Side-chain swaps in a nanobody against MoaC

The target was the bacterial cyclic pyranopterin monophosphate synthase MoaC.

Target sequence: MVDVAAKPVQYRRATASGRLKCRPATTRALLEEALPKGDALAVAQIAGIQAAKRTSELVPLCHPLPLEHVEVSFEVKRGHIAISCTVCAHARTGVEMEALAGVCGAALALYDMCKAVDRTMVIESVRVEEKIKV

Starting nanobody (VHH), numbered sequentially along the chain: QVQLQESGGGLVQAGGSLRLSCAASGNIVSRYSMGWYRQAPGKEREFVAAILRSGKTYYADSVKGRFTISRDNAKNTVYLQMNSLKPEDTAVYYCASLTFNYWGQGTQVTVSS

The predicted pose of the binder on its target:
Amino acid sequence: MVDVAAKPVQYRRATASGRLKCRPATTRALLEEALPKGDALAVAQIAGIQAAKRTSELVPLCHPLPLEHVEVSFEVKRGHIAISCTVCAHARTGVEMEALAGVCGAALALYDMCKAVDRTMVIESVRVEEKIKV
Amino acid sequence: QVQLQESGGGLVQAGGSLRLSCAASGNIVSRYSMGWYRQAPGKEREFVAAILRSGKTYYADSVKGRFTISRDNAKNTVYLQMNSLKPEDTAVYYCASLTFNYWGQGTQVTVSS
């Protein structure tokens, strides 16, 4: 765990993105709610929010942070699902790891929800898009 | 065409209770995972509570233990029981489907100290 006691508290925002590559039939099944486990995007949204808030449980050297805003959103395309997570907090360290964790949590949930109908899926292009410190 | 309509908002003293209702014009409550979101003046809209089609519920940490989401599929209605209200709960509350961009018009909740 990084010692942040000497760092100032500042407004921090980070946005991360990623995508779940899949077959067009898979995104159609998701939108038509024809998946065996039900509402994939709803489950994935909750999973992403929880993952962002619990990042210190996944990344041992990250400090637990009281996040003030976590937004997870999706854009469903023909052959992939685009995932975005934006996190805001007033903190002594940045929140890019929380944003990345949110994307990964959502992606894992989407993968799990769709795997019965698609065995080709790839979680890819997970990256930090933006960091802001004020 | 799907419409969501919230009701039950109002002015209440801190420590009080309100029950919000969200009536749908279709079979949306039984078909989709539903949630409540809120937006205080000058702030981003935030997640409050969700009820999945399976019946499993999730809550934001700030309301856990105080708020209860439920639904009645026969009445096509989602509820948010809000107990132990705090001034920080003051916001416009929106009912929504979690995934398909069906949103209500919102109902104002104001909690006075």
């Amino acid at each position: 765990m990084v010692d942040v006691a000497a760092k100032p508290v500042q407004y921090r925002r980070a946005t991360a993105s990623g995508r779940l590559k899949c077959r067009p039939a898979t995104t159609r099944a998701l939108l038509e709610e024809a998946l065996p486990k039900g509402d994939a995007l709803a489950v994935a949204q909750i999973a992403g929010i929880q993952a962002a808030k619990r990042t210190s449980e996944l990344v041992p050297l990250c400090h637990p942070l009281p996040l003030e805003h976590v937004e997870v959103s999706f854009e469903v395309k023909r052959g992939h699902i685009a995932i975005s997570c934006t996190v805001c907090a007033h903190a002594r360290t940045g929140v890019e790891m929380e944003a990345l964790a949110g994307v990964c949590g959502a992606a894992l949930a989407l993968y799990d929800m769709c795997k019965a109908v698609d065995r080709t899926m790839v979680i890819e292009s997970v990256r930090v898009e933006e960091k802001i410190k004020v | 065409q799907v419409q969501l309509q919230e009701s039950g908002g109002g002015l209440v003293q801190a420590g009080g209770s309100l029950r919000l209702s969200c009536a749908a014009s279709g079979n949306i409550v039984s078909r989709y995972s539903m949630g409540w979101y809120r937006q205080a003046p000058g702030k981003e809209r935030e997640f409050v509570a969700a009820i999945l089609r399976s019946g499993k519920t999730y809550y934001a940490d700030s309301v856990k233990g105080r708020f209860t989401i439920s639904r009645d599929n026969a009445k096509n209605t989602v509820y948010l029981q809000m107990n132990s209200l705090k001034p920080e709960d003051t916001a416009v509350y929106y009912c929504a489907s979690l995934t398909f961009n069906y949103w209500g018009q919102g109902t104002q909740v104001t909690v006075s100290s």

Every structure and every effect on binding described here was predicted by computation rather than measured.

1. The first mutant was S33→A + Y58→F, in the nanobody's CDR1 and CDR2 respectively. Neither old residue had assignable contacts, because the starting design could not be placed reliably on the target. Predicted binding was stronger, and the mutant became the parent, the design on which further swaps were made. F58 now rested against I46 on a target helix, while A33 just grazed target D39 and A42. Each swap removed a hydroxyl group, which may have made this largely nonpolar patch easier to cover, but their separate contributions could not be told apart.

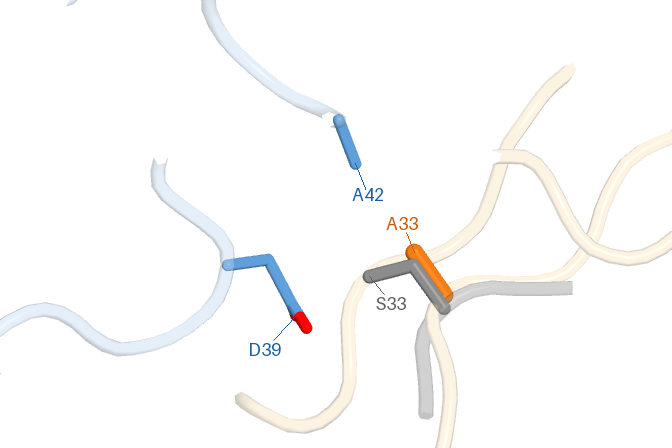
The S33→A swap beside target D39 and A42, with the old side chain in gray, the new one in orange and the target's residues in blue. Each close-up shows one of several predicted models, with close polar atoms joined by dashes; the text goes by what most predictions agree on, which may be fewer bonds.

2. The swap R53→I replaced a CDR2 arginine that lay against the target loop residues E33 and D39, formed salt bridges with both and made a backbone hydrogen bond to D39. Predicted binding was reduced, and the parent was kept. Isoleucine retained the packing and the backbone bond at D39, and the neighboring binder residue S54 gained a backbone bond to the same aspartate. The salt bridges and the contact with E33 were gone, however, which suggested that this acidic loop was better served by a long, positively charged side chain than by a nonpolar one.

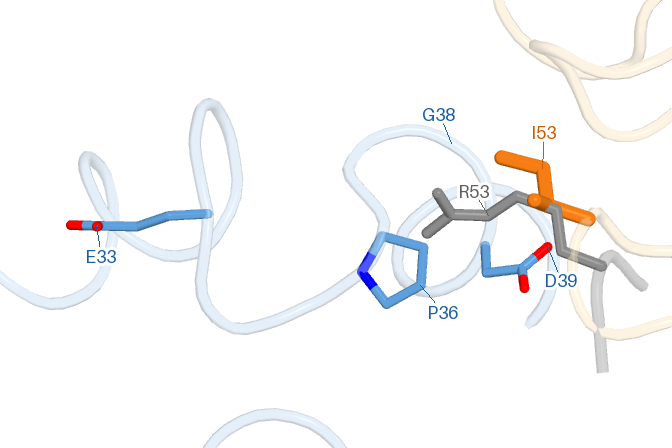
The R53→I swap with target E33, P36, G38 and D39.

3. In CDR3, L98→M changed a leucine that sat against A42 and I46 of the target helix and made a backbone hydrogen bond to target Q45. Predicted binding was much stronger, and this mutant took over as the parent. Methionine also lay against A42 and I46, although the bond to Q45 was absent. Elsewhere, binder A33 gained a backbone hydrogen bond to target D39, and binder T99 lost its contact with target L41. These changes did not readily explain so large a gain. Possibly the flexible, unbranched methionine followed the helix surface better than the forked leucine.

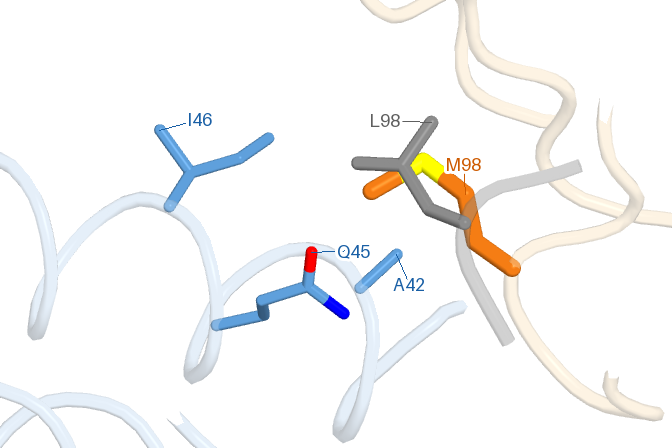
The L98→M swap with target A42, Q45 and I46.

4. Farther along CDR3, N101→G removed the side chain of an asparagine that had no lasting contact with the target. Predicted binding was essentially unchanged, and the parent stayed as it was. Glycine likewise made no stable contact, and binder Y32 ceased to lean on target E33. Neither the asparagine side chain nor that tyrosine contact appeared to contribute much.

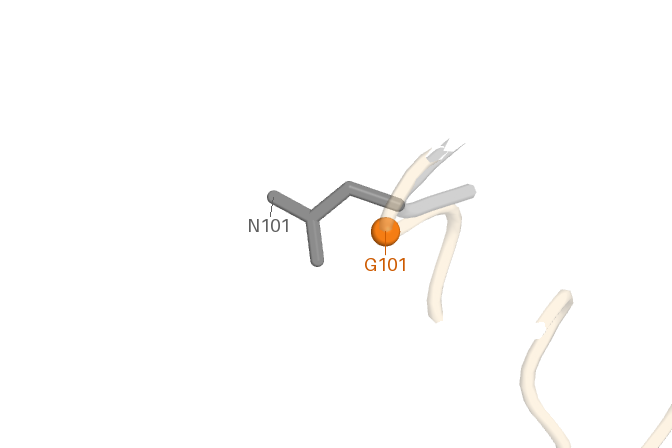
The N101→G swap, with no target residue near enough to be drawn.

5. The mutant S30→R + S54→K + F100→A + N101→G altered all three CDRs. Of the old residues, S54 brushed target D39, and the others had no persistent partner on the target. Predicted binding improved, and all four swaps passed into the new parent. K54 lightly touched target P36 and D39, while R30, A100 and G101 remained unengaged. Binder M98 gained the backbone hydrogen bond to target Q45, and binder T99 returned to target L41. The binder lost the contact of its Y32 with target E33 and the backbone bond of its A33 to target D39, and its K64 no longer lay near the like-charged target R54. Added positive charge near the acidic loop, relief of that repulsion or a better seating of CDR3 could each have helped, and no single swap could be credited.

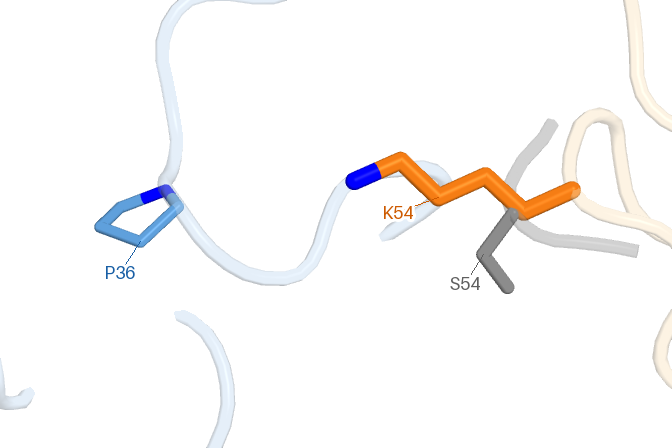
The S54→K swap with target P36.

6. The swap M98→L put leucine back in place of the methionine, which lay against target A42 and I46 with a backbone hydrogen bond to Q45. Predicted binding was much weaker, so methionine stayed. Leucine had the same partners and the same hydrogen bond, and binder A50 even gained packing against target I46, so the contacts did not account for the loss. Still, methionine had now been strongly preferred to leucine in two backgrounds, probably because of how closely it fitted the helix.

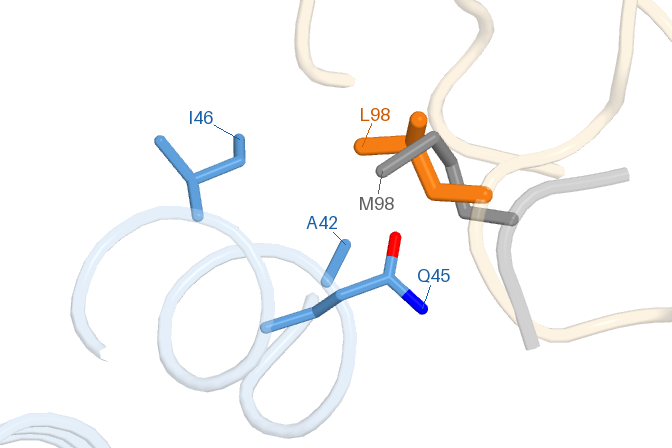
The M98→L swap with target A42, Q45 and I46.

7. Four swaps were combined in A33→Y + L52→F + K54→D + M98→F. In the parent, A33 grazed target D39 and A42, L52 pressed against target D39 and V43, K54 brushed target P36 and D39, and M98 engaged target A42, Q45 and I46. Predicted binding was greatly reduced, and none of the swaps was kept. The mutant had no dependable placement on the target from which to read new contacts. Three added aromatic rings may have overcrowded the interface, and the new aspartate may have been repelled by target D39, but the causes could not be separated.

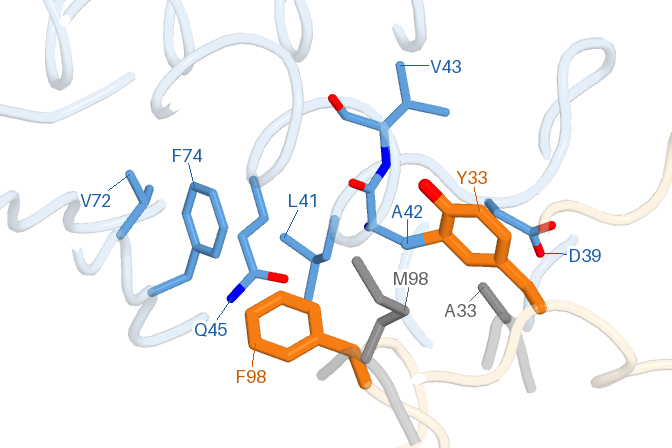
The M98→F and A33→Y swaps with target D39, L41, A42, V43, Q45, V72 and F74.

8. The pair F58→Y + A100→R changed the phenylalanine resting on target I46 and a CDR3 alanine with no stable target contact. The result was weaker predicted binding, and the parent was retained. Y58 still lay on I46, while R100 formed a salt bridge with target E33 and a hydrogen bond to the backbone of target L31. Binder T99 also gained a contact with target A42. The added interactions thus brought no net benefit. A cost of placing the tyrosine hydroxyl near a nonpolar surface would agree with the first mutant, although the arginine could also have been responsible.

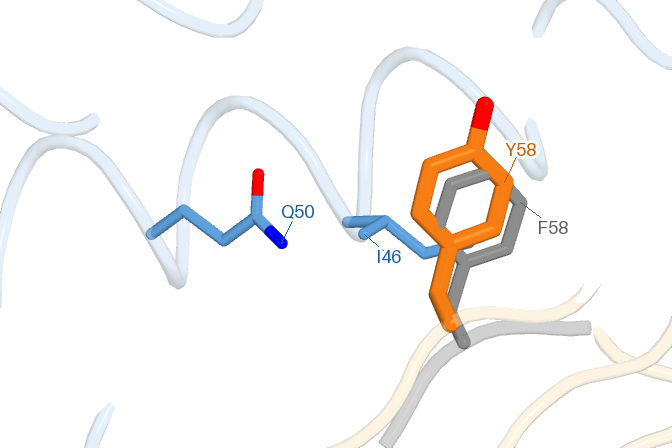
The F58→Y swap with target I46 and Q50.

9. In CDR2, L52→R exchanged the leucine lying against target D39 and V43 for arginine. Predicted binding was far weaker, and leucine was kept. No trustworthy arrangement of the complex emerged. Although target D39 offered an opposite charge, position 52 also faced the nonpolar V43, and a long, charged side chain was probably hard to accommodate where the loop met the helix.

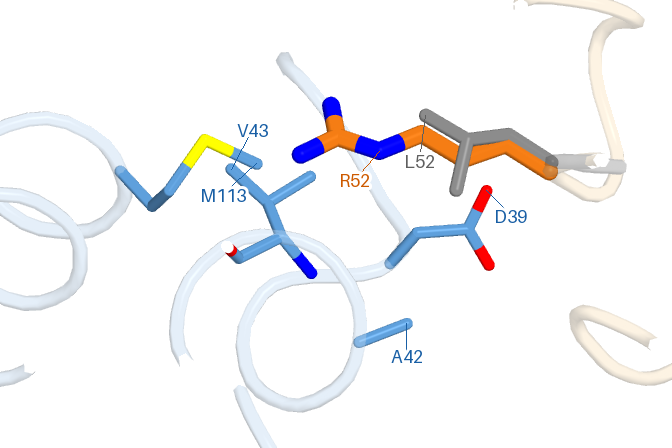
The L52→R swap, laid onto the parent's pose, with target D39, A42, V43 and M113.

10. The swap A50→V enlarged a CDR2 alanine that only just reached target I46. Predicted binding was reduced, and the swap was dropped. Valine made fuller contact with I46. In addition, binder R31 gained a hydrogen bond to the backbone of target E32, and binder Y32 and Y37 settled against target E33 and Q45 respectively. However, binder R53 lost its packing and salt bridge with target D39, and binder M98 lost its contact with target A42. The extra bulk seemed to have shifted the interface, trading valuable interactions for less useful ones.

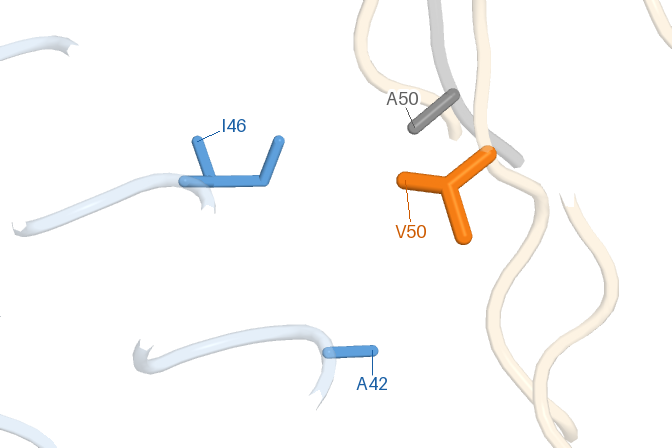
The A50→V swap with target A42 and I46.

11. The mutant Y32→N + M98→I replaced a CDR1 tyrosine that had no lasting target contact in the parent, together with the methionine on target A42 and I46. Predicted binding was sharply reduced, leaving the parent in place. N32 found no stable partner, and I98 kept the contact with A42 but lost both I46 and the backbone hydrogen bond to target Q45. Isoleucine branches close to the backbone and probably lacked methionine's reach. That reading fitted the leucine results, though an effect of Y32→N could not be excluded.

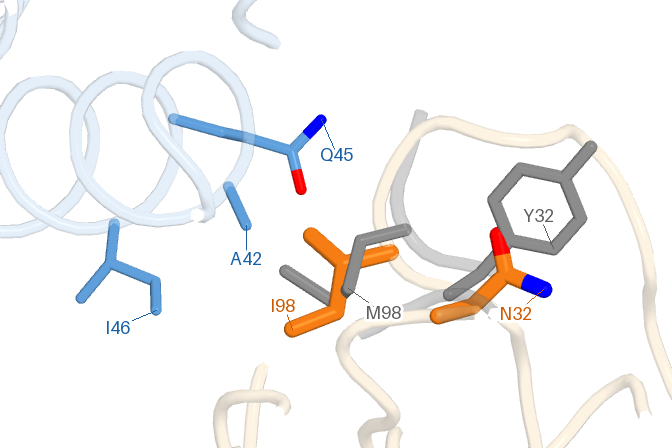
The M98→I and Y32→N swaps with target A42, Q45 and I46.

12. With L52→Y, tyrosine took the place of the leucine that contacted target D39 and V43. The mutant showed much weaker predicted binding and was set aside. It could not be positioned on the target with any certainty. Tyrosine and arginine differ in charge, but both are larger and more polar than leucine, so their similar outcomes suggested a confined site suited to a moderate-sized aliphatic side chain.

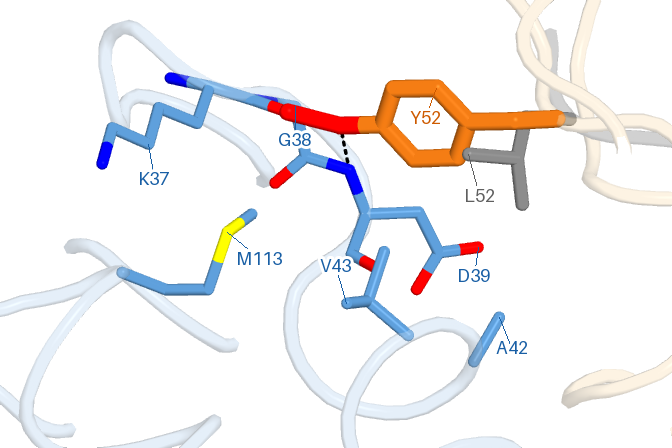
The L52→Y swap with target K37, G38, D39, A42, V43 and M113.

13. The next mutant was A33→T + R53→D + K54→R + F58→Y. Beforehand, A33 had lightly touched target D39 and A42, R53 had formed salt bridges with target E33 and D39, K54 had skimmed target P36 and D39, and F58 had covered target I46. Predicted binding was greatly reduced, and the parent was again kept. The modelled complex was too uncertain to assign contacts. Charge reversal at position 53 was a plausible cause, since it would set an aspartate against two acidic target residues, but the other swaps may have shared in the loss.

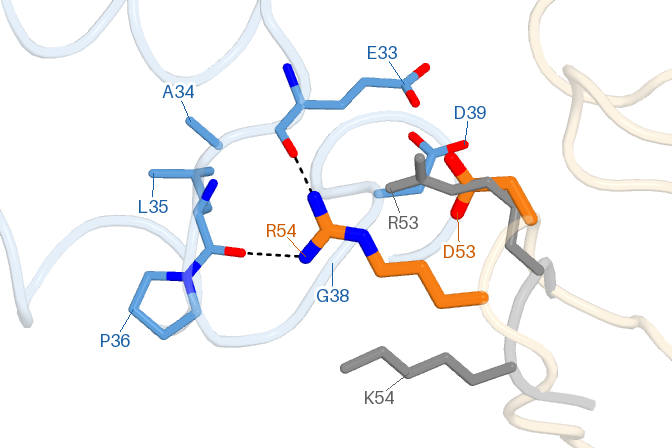
The R53→D and K54→R swaps with target E33, A34, L35, P36, G38 and D39.

14. The swap F58→L exchanged the aromatic ring on target I46 for an aliphatic side chain. Predicted binding was much weaker, and phenylalanine stayed. Leucine made only glancing contact with target V43 and I46. Other contacts disappeared too: the backbone hydrogen bonds from binder R45 to target H69 and from binder M98 to target Q45, and the packing of binder F47 against target I49. Nonpolar character alone was apparently insufficient, and the broad ring may have helped hold the whole binding face in position.

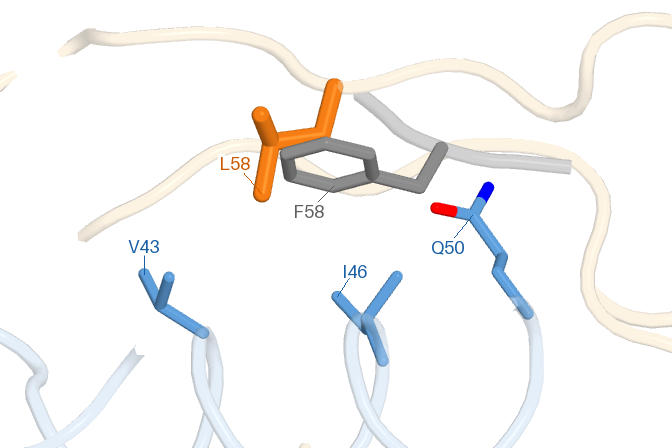
The F58→L swap with target V43, I46 and Q50.

15. In F58→T, threonine replaced the same phenylalanine resting on target I46. Predicted binding was far weaker than the parent's, and the swap was not adopted. The mutant had no well-defined binding geometry. Small and partly polar, threonine presumably could not cover the helix surface as the ring had done.

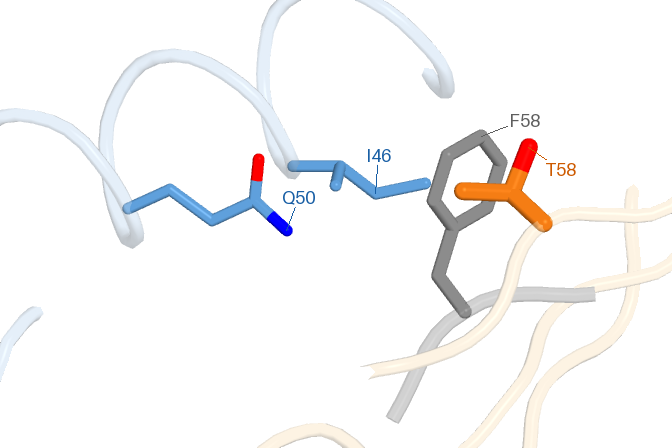
The F58→T swap with target I46 and Q50.

The best design overall was mutant 5, which differed from the start by S30→R + S33→A + S54→K + Y58→F + L98→M + F100→A + N101→G. Its predicted binding was much stronger than that of the starting design, and its interface was modelled with moderate confidence.

Final sequence: QVQLQESGGGLVQAGGSLRLSCAASGNIVRRYAMGWYRQAPGKEREFVAAILRKGKTFYADSVKGRFTISRDNAKNTVYLQMNSLKPEDTAVYYCASMTAGYWGQGTQVTVSS

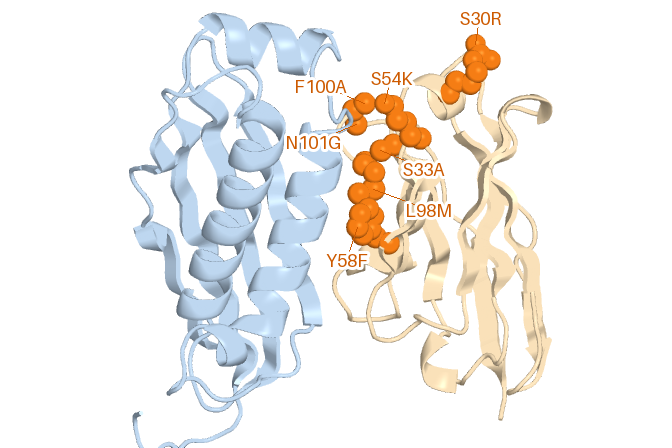
The whole final complex, with the target in pale blue, the binder in pale orange and the side chains that differ from the start as orange spheres.

Taken together, the predictions favored a binder that covered the target helix from L41 to I49 with well-fitted nonpolar side chains and met the adjoining acidic loop with positive charge. On the helix they favored methionine at binder position 98, against target A42 and I46, and phenylalanine at 58, against I46. Toward the loop they favored leucine at 52, against target D39 and V43, and arginine at 53, paired with target E33 and D39. Alanine was preferred to valine at 50, and alanine also served at 33, although that position was never varied alone. Support came from binder residues that were never swapped: T99 on target L41 and, in the framework, Y37 bonded to target Q45, F47 on target I46 and I49, and E44 and R45 at H69 on a target strand.

The predictions disfavored branched replacements for methionine at 98, smaller side chains at 58, larger and more polar ones at 52, added bulk at 50 and loss of the positive charge at 53. They gave no reason to add contacts for their own sake, particularly at the expense of those made by the binder's L52, R53, F58 and M98.